The starting design was a helical minibinder of 93 residues, modelled against an RNA-binding S4 domain-containing protein from Bacteroidota.

Target sequence: MEVRADTYLWAIRMYKSRTLASEAIKGGKVKLEGDNFKPSHLVKVGEKYTLTISDIKKIIEVTALIEKRGNFELAQKHYTDHSPPQTKQEKLDSVFFNTNIKRPKGAGRPTKKDRRDIFGFNDPN

Starting design: EESSEERYERDERLDREGRRFMRRMRREFERRGLSRAFRQLERVYNFFMYAGEEDARLVAGSDEFRRFMRRMIRRYGMSRRDARRFLFLTGMQ

Predicted starting complex, target first:
Amino acid sequence: MEVRADTYLWAIRMYKSRTLASEAIKGGKVKLEGDNFKPSHLVKVGEKYTLTISDIKKIIEVTALIEKRGNFELAQKHYTDHSPPQTKQEKLDSVFFNTNIKRPKGAGRPTKKDRRDIFGFNDPN
Amino acid sequence: EESSEERYERDERLDREGRRFMRRMRREFERRGLSRAFRQLERVYNFFMYAGEEDARLVAGSDEFRRFMRRMIRRYGMSRRDARRFLFLTGMQ
Repeated sequence: MEVRADTYLWAIRMYKSRTLASEAIKGGKVKLEGDNFKPSHLVKVGEKYTLTISDIKKIIEVTALIEKRGNFELAQKHYTDHSPPQTKQEKLDSVFFNTNIKRPKGAGRPTKKDRRDIFGFNDPN
Repeated sequence: EESSEERYERDERLDREGRRFMRRMRREFERRGLSRAFRQLERVYNFFMYAGEEDARLVAGSDEFRRFMRRMIRRYGMSRRDARRFLFLTGMQ
């Protein structure tokens, strides 16, 4: 079996579309053992890929080839995750950096009504 | 239940729909002088496009995300319809 890197990364659920995977590879957000490569690169078992997403790094090692996207459980059978551990708070900080974090929510005194309004998405005004 | 070919086509279609939605959000936010707010929306959108399933669930269930969405709606005037569309395109619906 031969499978392109963009197809493989989509099939193991690292990207929501093959096009997104291809663009990530072209943009240098995915490295093959530290180097840039082409989306058309044919994946080999044992290769290690480093993916960068909003300062979150994932490191995966190919253990089997797949070209058709299945569920999460199937995807996990085709790679080994070597990513460095991160705390929950570290991941949240990487996503919400500079999103007005200096307005503490405890001081904002949110009410249960405010939470229901957000989650309910009731009819407009 | 969904075939591999149907899944491929759906994923590519949702990607195109998300890009169209984000282009419209960019134009609307920039027209109102809210380019910084749009960059925050885009950062979160891109996170969900590239995140693994576990990280996406962690962020989606966080107080930080809830406060972020509330700010987009109440402070920056994102319509509730657009907020629901954003949640759908990022895999929350």

All structures and all effects of sequence changes came from computational prediction, and none was measured.

The binder's first helix made a largely polar interface. Its Tyr8 lay against target Trp10 and Arg18, its Glu12 hydrogen-bonded to target Arg18 and Thr19, and its Asp11 and Arg19 formed salt bridges with target Arg69 and Glu23, respectively. The end of helix 2 met target Tyr15, Lys16, Leu20 and Ile53, while binder Glu53 and Asp55 in helix 3 paired with basic side chains. Helices 2 to 4 gathered around a hydrophobic patch of target Leu92, Val95 and Phe96.

## Step 1: A51R+D55R

A51R+D55R probably left the binder holding the target less tightly, by prediction, and was dropped. Binder Asp55 had formed salt bridges with target Lys58 and Lys91. Arginine lost both, though it hydrogen-bonded to target Gln86, and binder Arg51 put another positive charge near target Lys58. These lysines appeared to prefer an acidic partner.

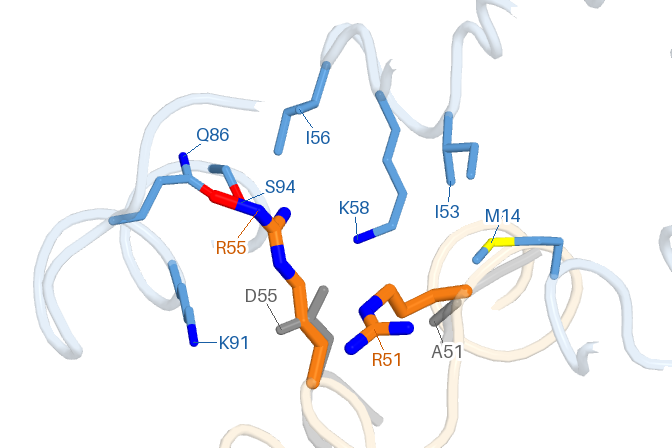
A51R+D55R near target Ile53, Lys58, Gln86 and Lys91, with old side chains gray, new ones orange and target residues blue. The close-ups each come from a single predicted structure, whose polar contacts are dashed; the text counts only contacts that most of the models share.

## Step 2: M49F+E54Q

M49F+E54Q: a far worse predicted binder than the start. Binder Phe49 still touched target Leu20 but lost methionine's packing and backbone hydrogen bond with target Lys16, while binder Gln54 slipped almost clear of target Phe72. The rigid ring may have fitted poorly where a flexible chain had lain, though neither change was tested alone.

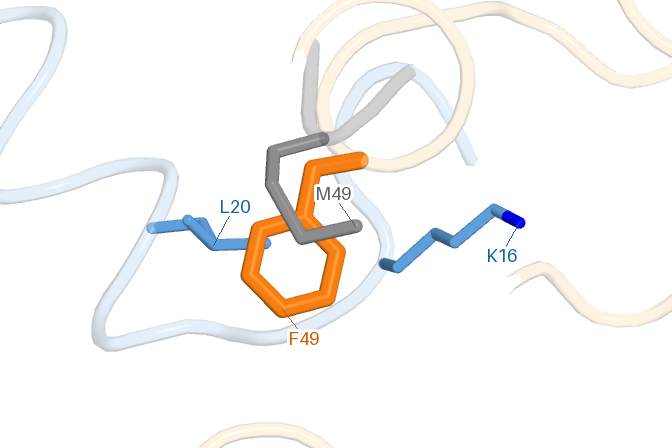
M49F beside target Lys16 and Leu20.

## Step 3: Y50W+E53A

Y50W+E53A was flagged for a possible loss of predicted affinity and set aside. The larger ring at binder position 50 left target Leu20 and reached Leu51, Thr52 and Lys58. Binder Ala53 gave up the salt bridge to target Arg13 and most contact with Phe72. Either the bulk or the missing charge could have been responsible.

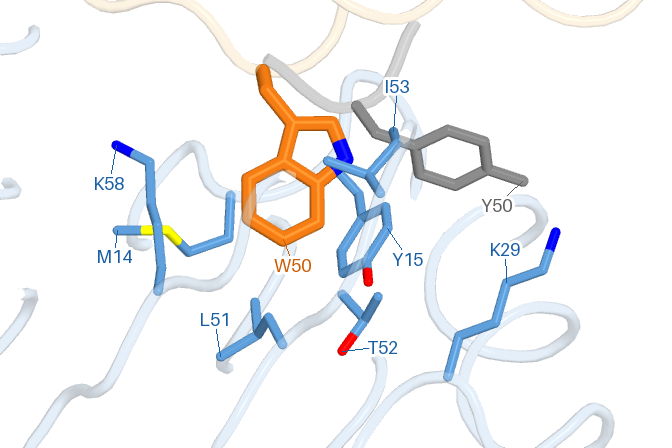
Y50W among target Tyr15, Leu51, Thr52, Ile53 and Lys58.

## Step 4: Y8E+D15E+E64Y

In the prediction, Y8E+D15E+E64Y probably left binding much weaker than at the start. Binder Glu8 gained a salt bridge to target Arg18, and binder Tyr64 a hydrogen bond to target Gln89. However, lengthening binder Asp15 removed its hydrogen bond to target Ser17 and brought its charge near target Glu23, a repulsion that may have outweighed the gains.

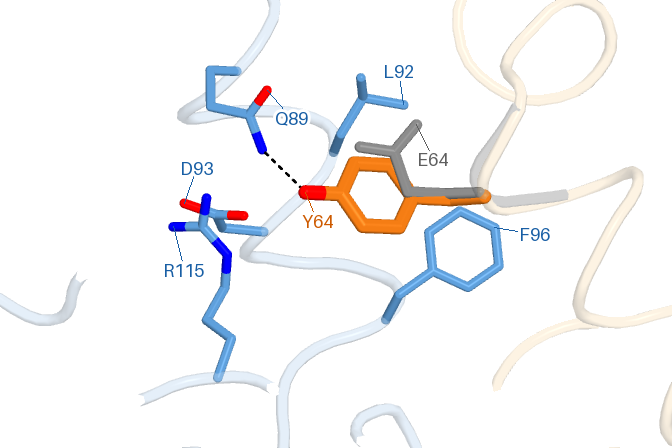
E64Y near target Gln89, Leu92 and Phe96, with the old binder overlaid on the new pose.

## Step 5: R19K+F47Y

R19K+F47Y: essentially no change in predicted binding, so the start remained the running best. Binder Lys19 preserved the salt bridge to target Glu23, and binder Tyr47 stayed on target Val95 while trading Ile56 for Ile53. Both retained their chemical character. The backbone bond from binder Met49 to target Lys16 disappeared without evident cost.

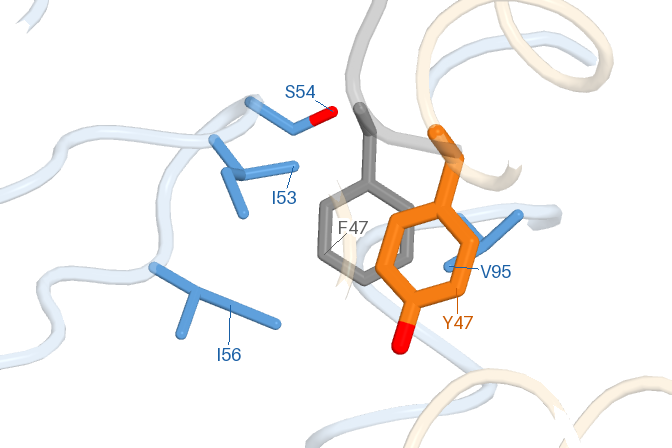
F47Y among target Ile53, Ile56 and Val95.

## Step 6: Y50N+E64N+F68M

Y50N+E64N+F68M was flagged for a possible gain in predicted affinity and became the running best. Binder Asn50 kept target Tyr15 and Ile53 but released Leu20. In helix 4, binder Asn64 and Met68 both stayed on target Phe96. Binder Gln40 exchanged its hydrogen bond to the target backbone at Asn98 for bonds at Val95 and Phe97, and met Phe96. Smaller side chains may have let the surfaces settle together, but no single change could be credited.

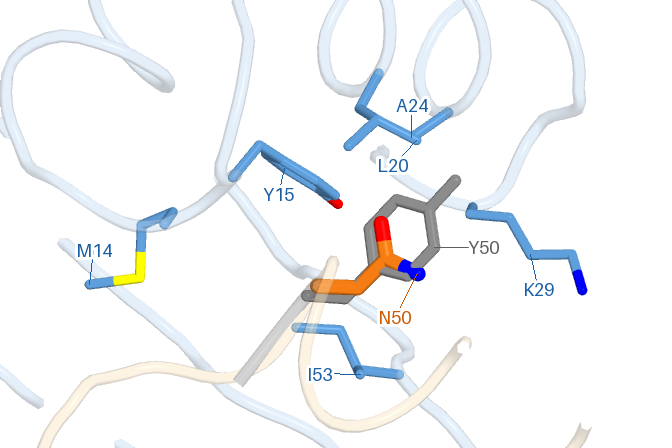
Y50N among target Tyr15, Leu20 and Ile53.

## Step 7: Y8L+R39L+M68L

Y8L+R39L+M68L probably left modelled binding as tight as in the new running best, and was not kept. Binder Leu8 still lay against target Trp10 and Arg18, suggesting that tyrosine's hydrogen bond was dispensable. Binder Leu68 maintained contact with target Phe96, and binder Arg39 had only grazed the target.

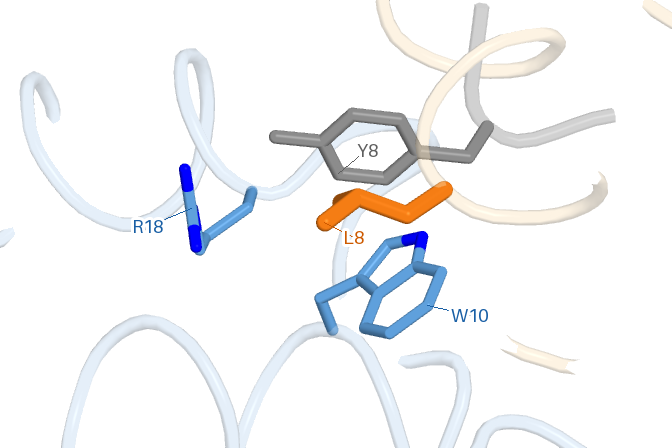
Y8L beside target Trp10 and Arg18.

## Step 8: M49K+D63Y+R66E

M49K+D63Y+R66E: a worse binder by prediction, and discarded. Binder Tyr63 gained packing along target Ile101 to Arg103, and binder Glu66 formed a salt bridge with that arginine. Binder Lys49 kept the backbone bond to target Lys16 but no longer packed against it. Placing one lysine by another may have cost more than helix 4 gained.

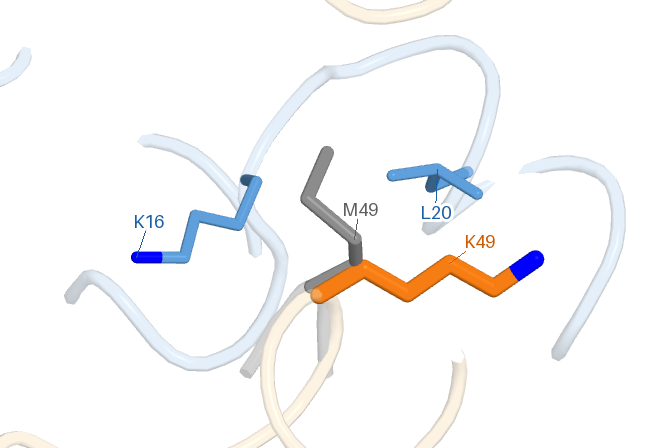
M49K beside target Lys16 and Leu20.

## Step 9: Y8W+V44T

Y8W+V44T drew a flag for possibly lower computed affinity, and the running best stood. Binder Trp8 still met target Trp10 and Arg18, without the hydrogen bond. Binder Val44 had rested on target Phe96, which the similarly sized but polar threonine scarcely reached. Poorer hydrophobic packing was a plausible cause, as was tryptophan's bulk.

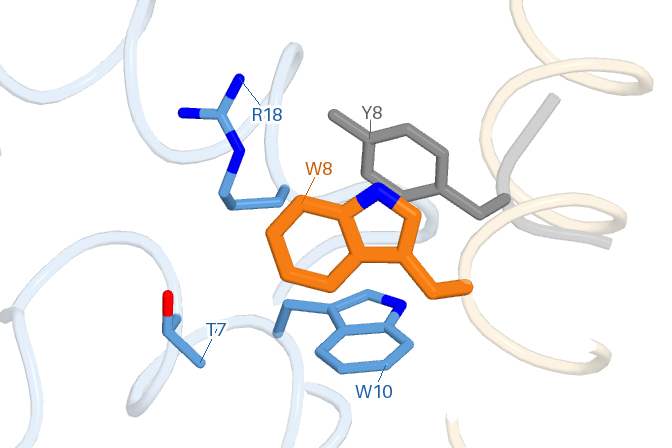
Y8W near target Thr7, Trp10 and Arg18.

## Step 10: N50F+L87E

N50F+L87E probably loosened predicted binding and was dropped. Binder Phe50 touched target Tyr15 and Ile53, as asparagine had, while binder Glu87 in helix 5 lost leucine's contact with target Asn122. The binder also shifted. The contacts explained little, although the result echoed the earlier one with tryptophan at position 50.

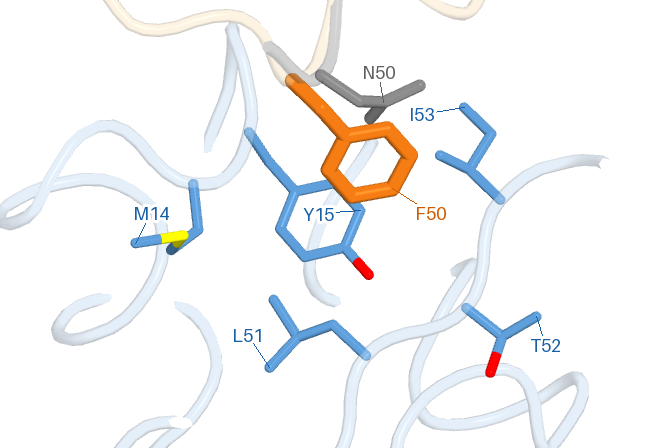
N50F near target Tyr15 and Ile53, with the old binder overlaid on the new pose.

## Step 11: S4W+R67Y

S4W+R67Y: no appreciable change in computed binding, and neither change was retained. Binder Trp4 kept serine's contact with target Lys68, reached Trp10 and hydrogen-bonded to the target backbone at Glu67. Binder Tyr67 found target Phe119. Extra aromatic contact at these sites apparently added little.

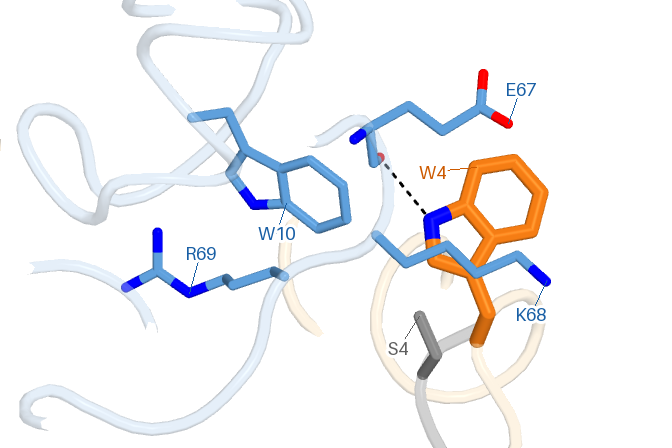
S4W among target Trp10, Glu67, Lys68 and Arg69.

## Step 12: Y8F+Q40R

Y8F+Q40R was flagged as possibly neutral for predicted affinity, leaving the running best in place. Binder Phe8 preserved the packing on target Trp10 and Arg18 without a hydroxyl. Binder Arg40 bonded to the target backbone at Phe96 instead of Val95 and Phe97, and binder Arg43 picked up the Val95 bond, perhaps in compensation.

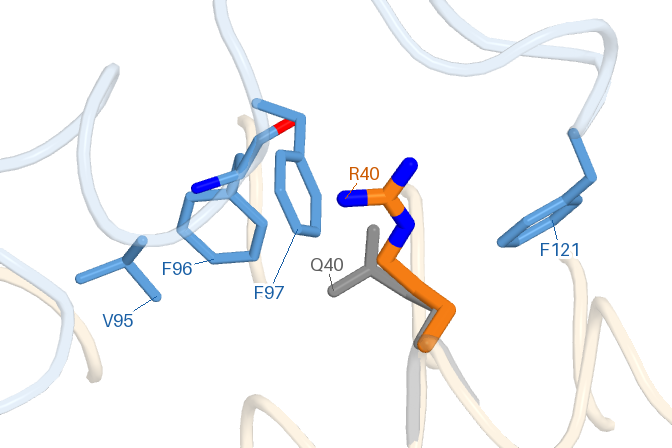
Q40R near target Val95, Phe96 and Phe97, with the old binder overlaid on the new pose.

## Step 13: E12F+R70T

E12F+R70T probably left the binder far less tightly bound, as modelled, and was rejected. Phenylalanine could not replace the hydrogen bonds from binder Glu12 to the target's Thr19 side chain and Arg18 and Thr19 backbone. Binder Ser4 and Arg7 also lost target Lys68 and Arg69, suggesting that the glutamate had anchored helix 1. R70T removed a contact with target Ile118 and may have contributed.

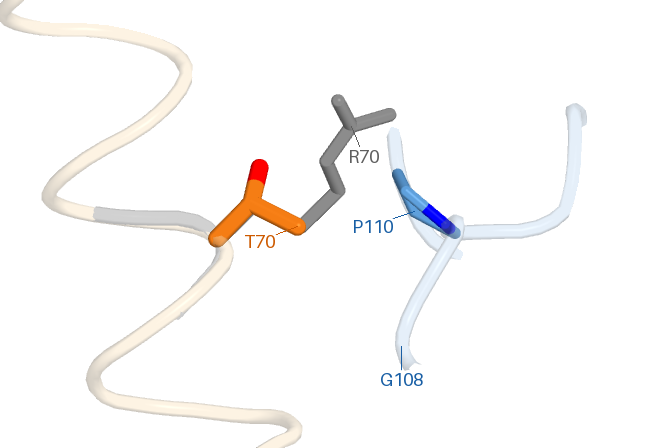
R70T near target Gly108 and Pro110, with the old binder overlaid on the new pose.

## Step 14: F47D+L58H

F47D+L58H: a worse predicted binder than the running best. Binder Asp47 hydrogen-bonded to target Ser54 but abandoned Ile56 and Val95, a nonpolar surface presumably ill suited to a carboxylate. Binder position 58 moved from target Lys88 and Lys91 to Gln89 and Leu92, and binder Gln40 lost its bonds to the target backbone.

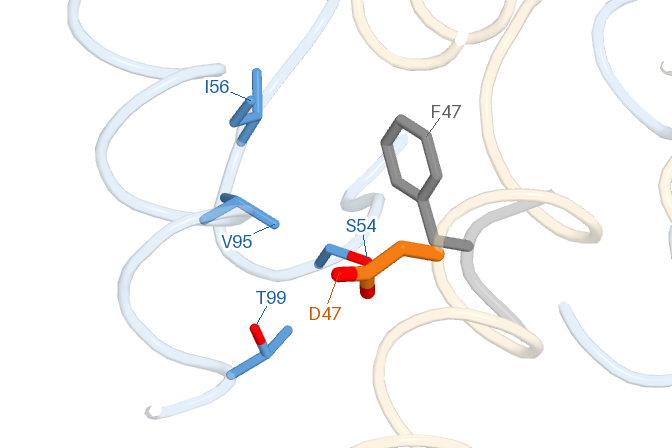
F47D among target Ser54, Ile56 and Val95.

## Step 15: D15L+M49Q

The flag on D15L+M49Q was for possibly unchanged computed affinity, and the pair was not adopted. Binder Leu15 lost the hydrogen bond to target Ser17 but lay against Thr19 and Leu20. Binder Gln49 retained only the backbone bond to target Lys16. Both sites seemed to tolerate these uncharged replacements.

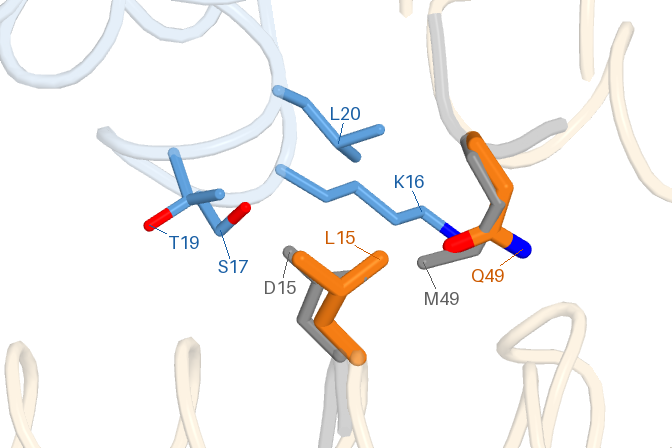
D15L+M49Q near target Lys16, Ser17, Thr19 and Leu20.

## Step 16: R7E+L87K+T90L

R7E+L87K+T90L probably left predicted binding just as tight, so the running best stayed. Binder Glu7 lost arginine's packing and hydrogen bond with target Arg69, and binder Lys87 lost contact with target Asn122. Binder position 90 only brushed target Lys16 before and after. The lost contacts therefore appeared nonessential.

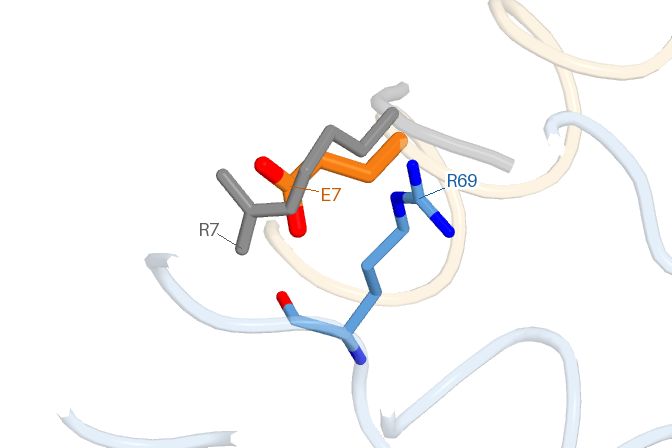
R7E beside target Arg69.

## Step 17: N64R+M92W

N64R+M92W: a far better predicted binder, which became the running best. Binder Arg64 stayed on target Phe96 and added a salt bridge to target Asp93. Near the binder's C terminus, where Met92 had made no lasting contact, tryptophan settled against target Arg13, Tyr15 and Lys16. Its broad ring plausibly suited that mix of aromatic and long basic side chains.

As the pose adjusted, the backbone of binder Ala51, Gly52 and Glu53 gained hydrogen bonds to target Lys58, Met14 and Arg13, respectively, while binder Arg43 lost a salt bridge to target Asp55. The contributions of the two changes could not be separated.

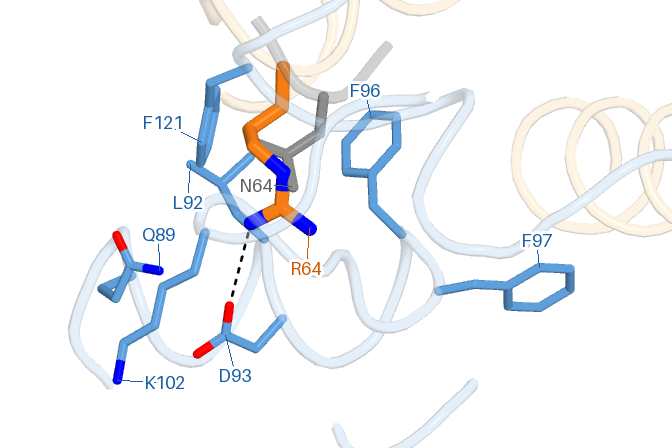
N64R among target Leu92, Asp93, Phe96 and Phe97.

## Step 18: F47L+N50Q

F47L+N50Q was flagged as possibly making no difference to expected affinity and was not carried forward. Binder Leu47 kept target Val95 but lost Ile53 and Ile56, while binder Gln50 added target Leu20 to Tyr15 and Ile53. A smaller hydrophobic residue and a longer amide seemed adequate together.

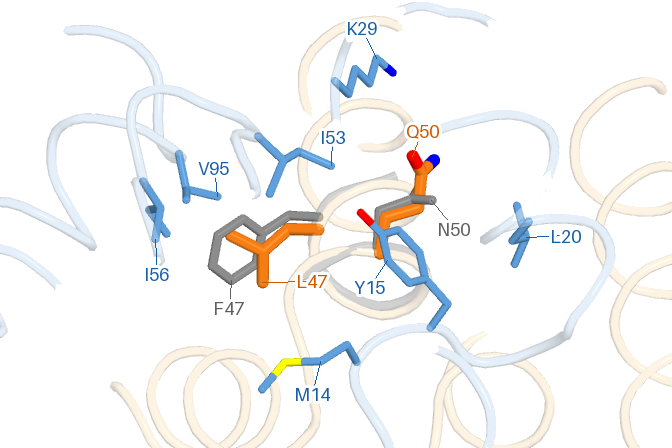
F47L+N50Q among target Tyr15, Leu20, Ile53, Ile56 and Val95.

## Step 19: R19V+E53K+R71Q

R19V+E53K+R71Q probably left predicted binding much weaker and was discarded. Binder Lys53 set a positive charge beside target Arg13, losing the salt bridge and backbone bond there as well as contact with target Phe72. Binder Val19 could not pair with target Glu23, and binder Gln71 left target Ile118 and Phe119. Charge reversal was a likely contributor among several losses.

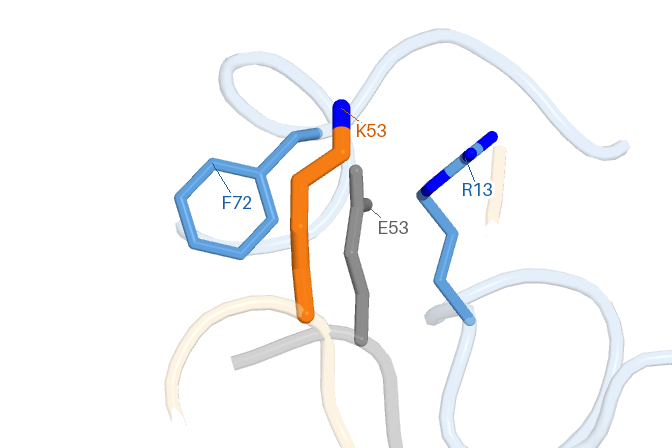
E53K beside target Arg13 and Phe72.

## The resulting design and the target's preferences

The best design overall came from step 17. It carried Y50N+E64R+F68M+M92W relative to the start and was predicted to bind far better, with a confidently modelled interface.

Final design: EESSEERYERDERLDREGRRFMRRMRREFERRGLSRAFRQLERVYNFFMNAGEEDARLVAGSDRFRRMMRRMIRRYGMSRRDARRFLFLTGWQ

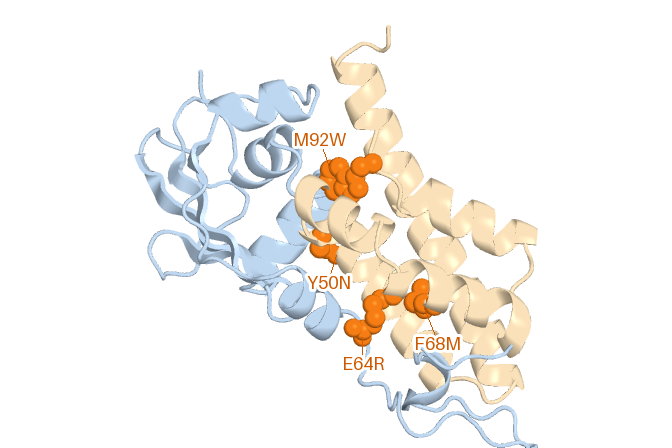
The whole final complex, with the target pale blue, the binder pale orange and side chains that differ from the start as orange spheres.

Because changes always came in groups, preferences at single positions remained inferences. The predictions favored charges complementary to the target: binder Glu53 at target Arg13, binder Asp55 at target Lys58 and Lys91, binder Arg64 at target Asp93, and arginine or lysine at binder position 19 facing target Glu23. They also favored binder Glu12 as a hydrogen-bond acceptor at target Arg18 and Thr19, and binder Trp92 against target Arg13, Tyr15 and Lys16.

Around target Val95 and Phe96, the favored designs had hydrophobic side chains at binder positions 44, 47 and 68. Elsewhere on the binder, position 50 did best with an amide, position 49 with methionine or glutamine, and position 8 with tyrosine, phenylalanine or leucine. The predictions argued against positive charge at binder positions 49, 51, 53 and 55, aromatic rings at 12, 49 and 50, threonine at 44, aspartate at 47, and a glutamate at 15 reaching toward target Glu23.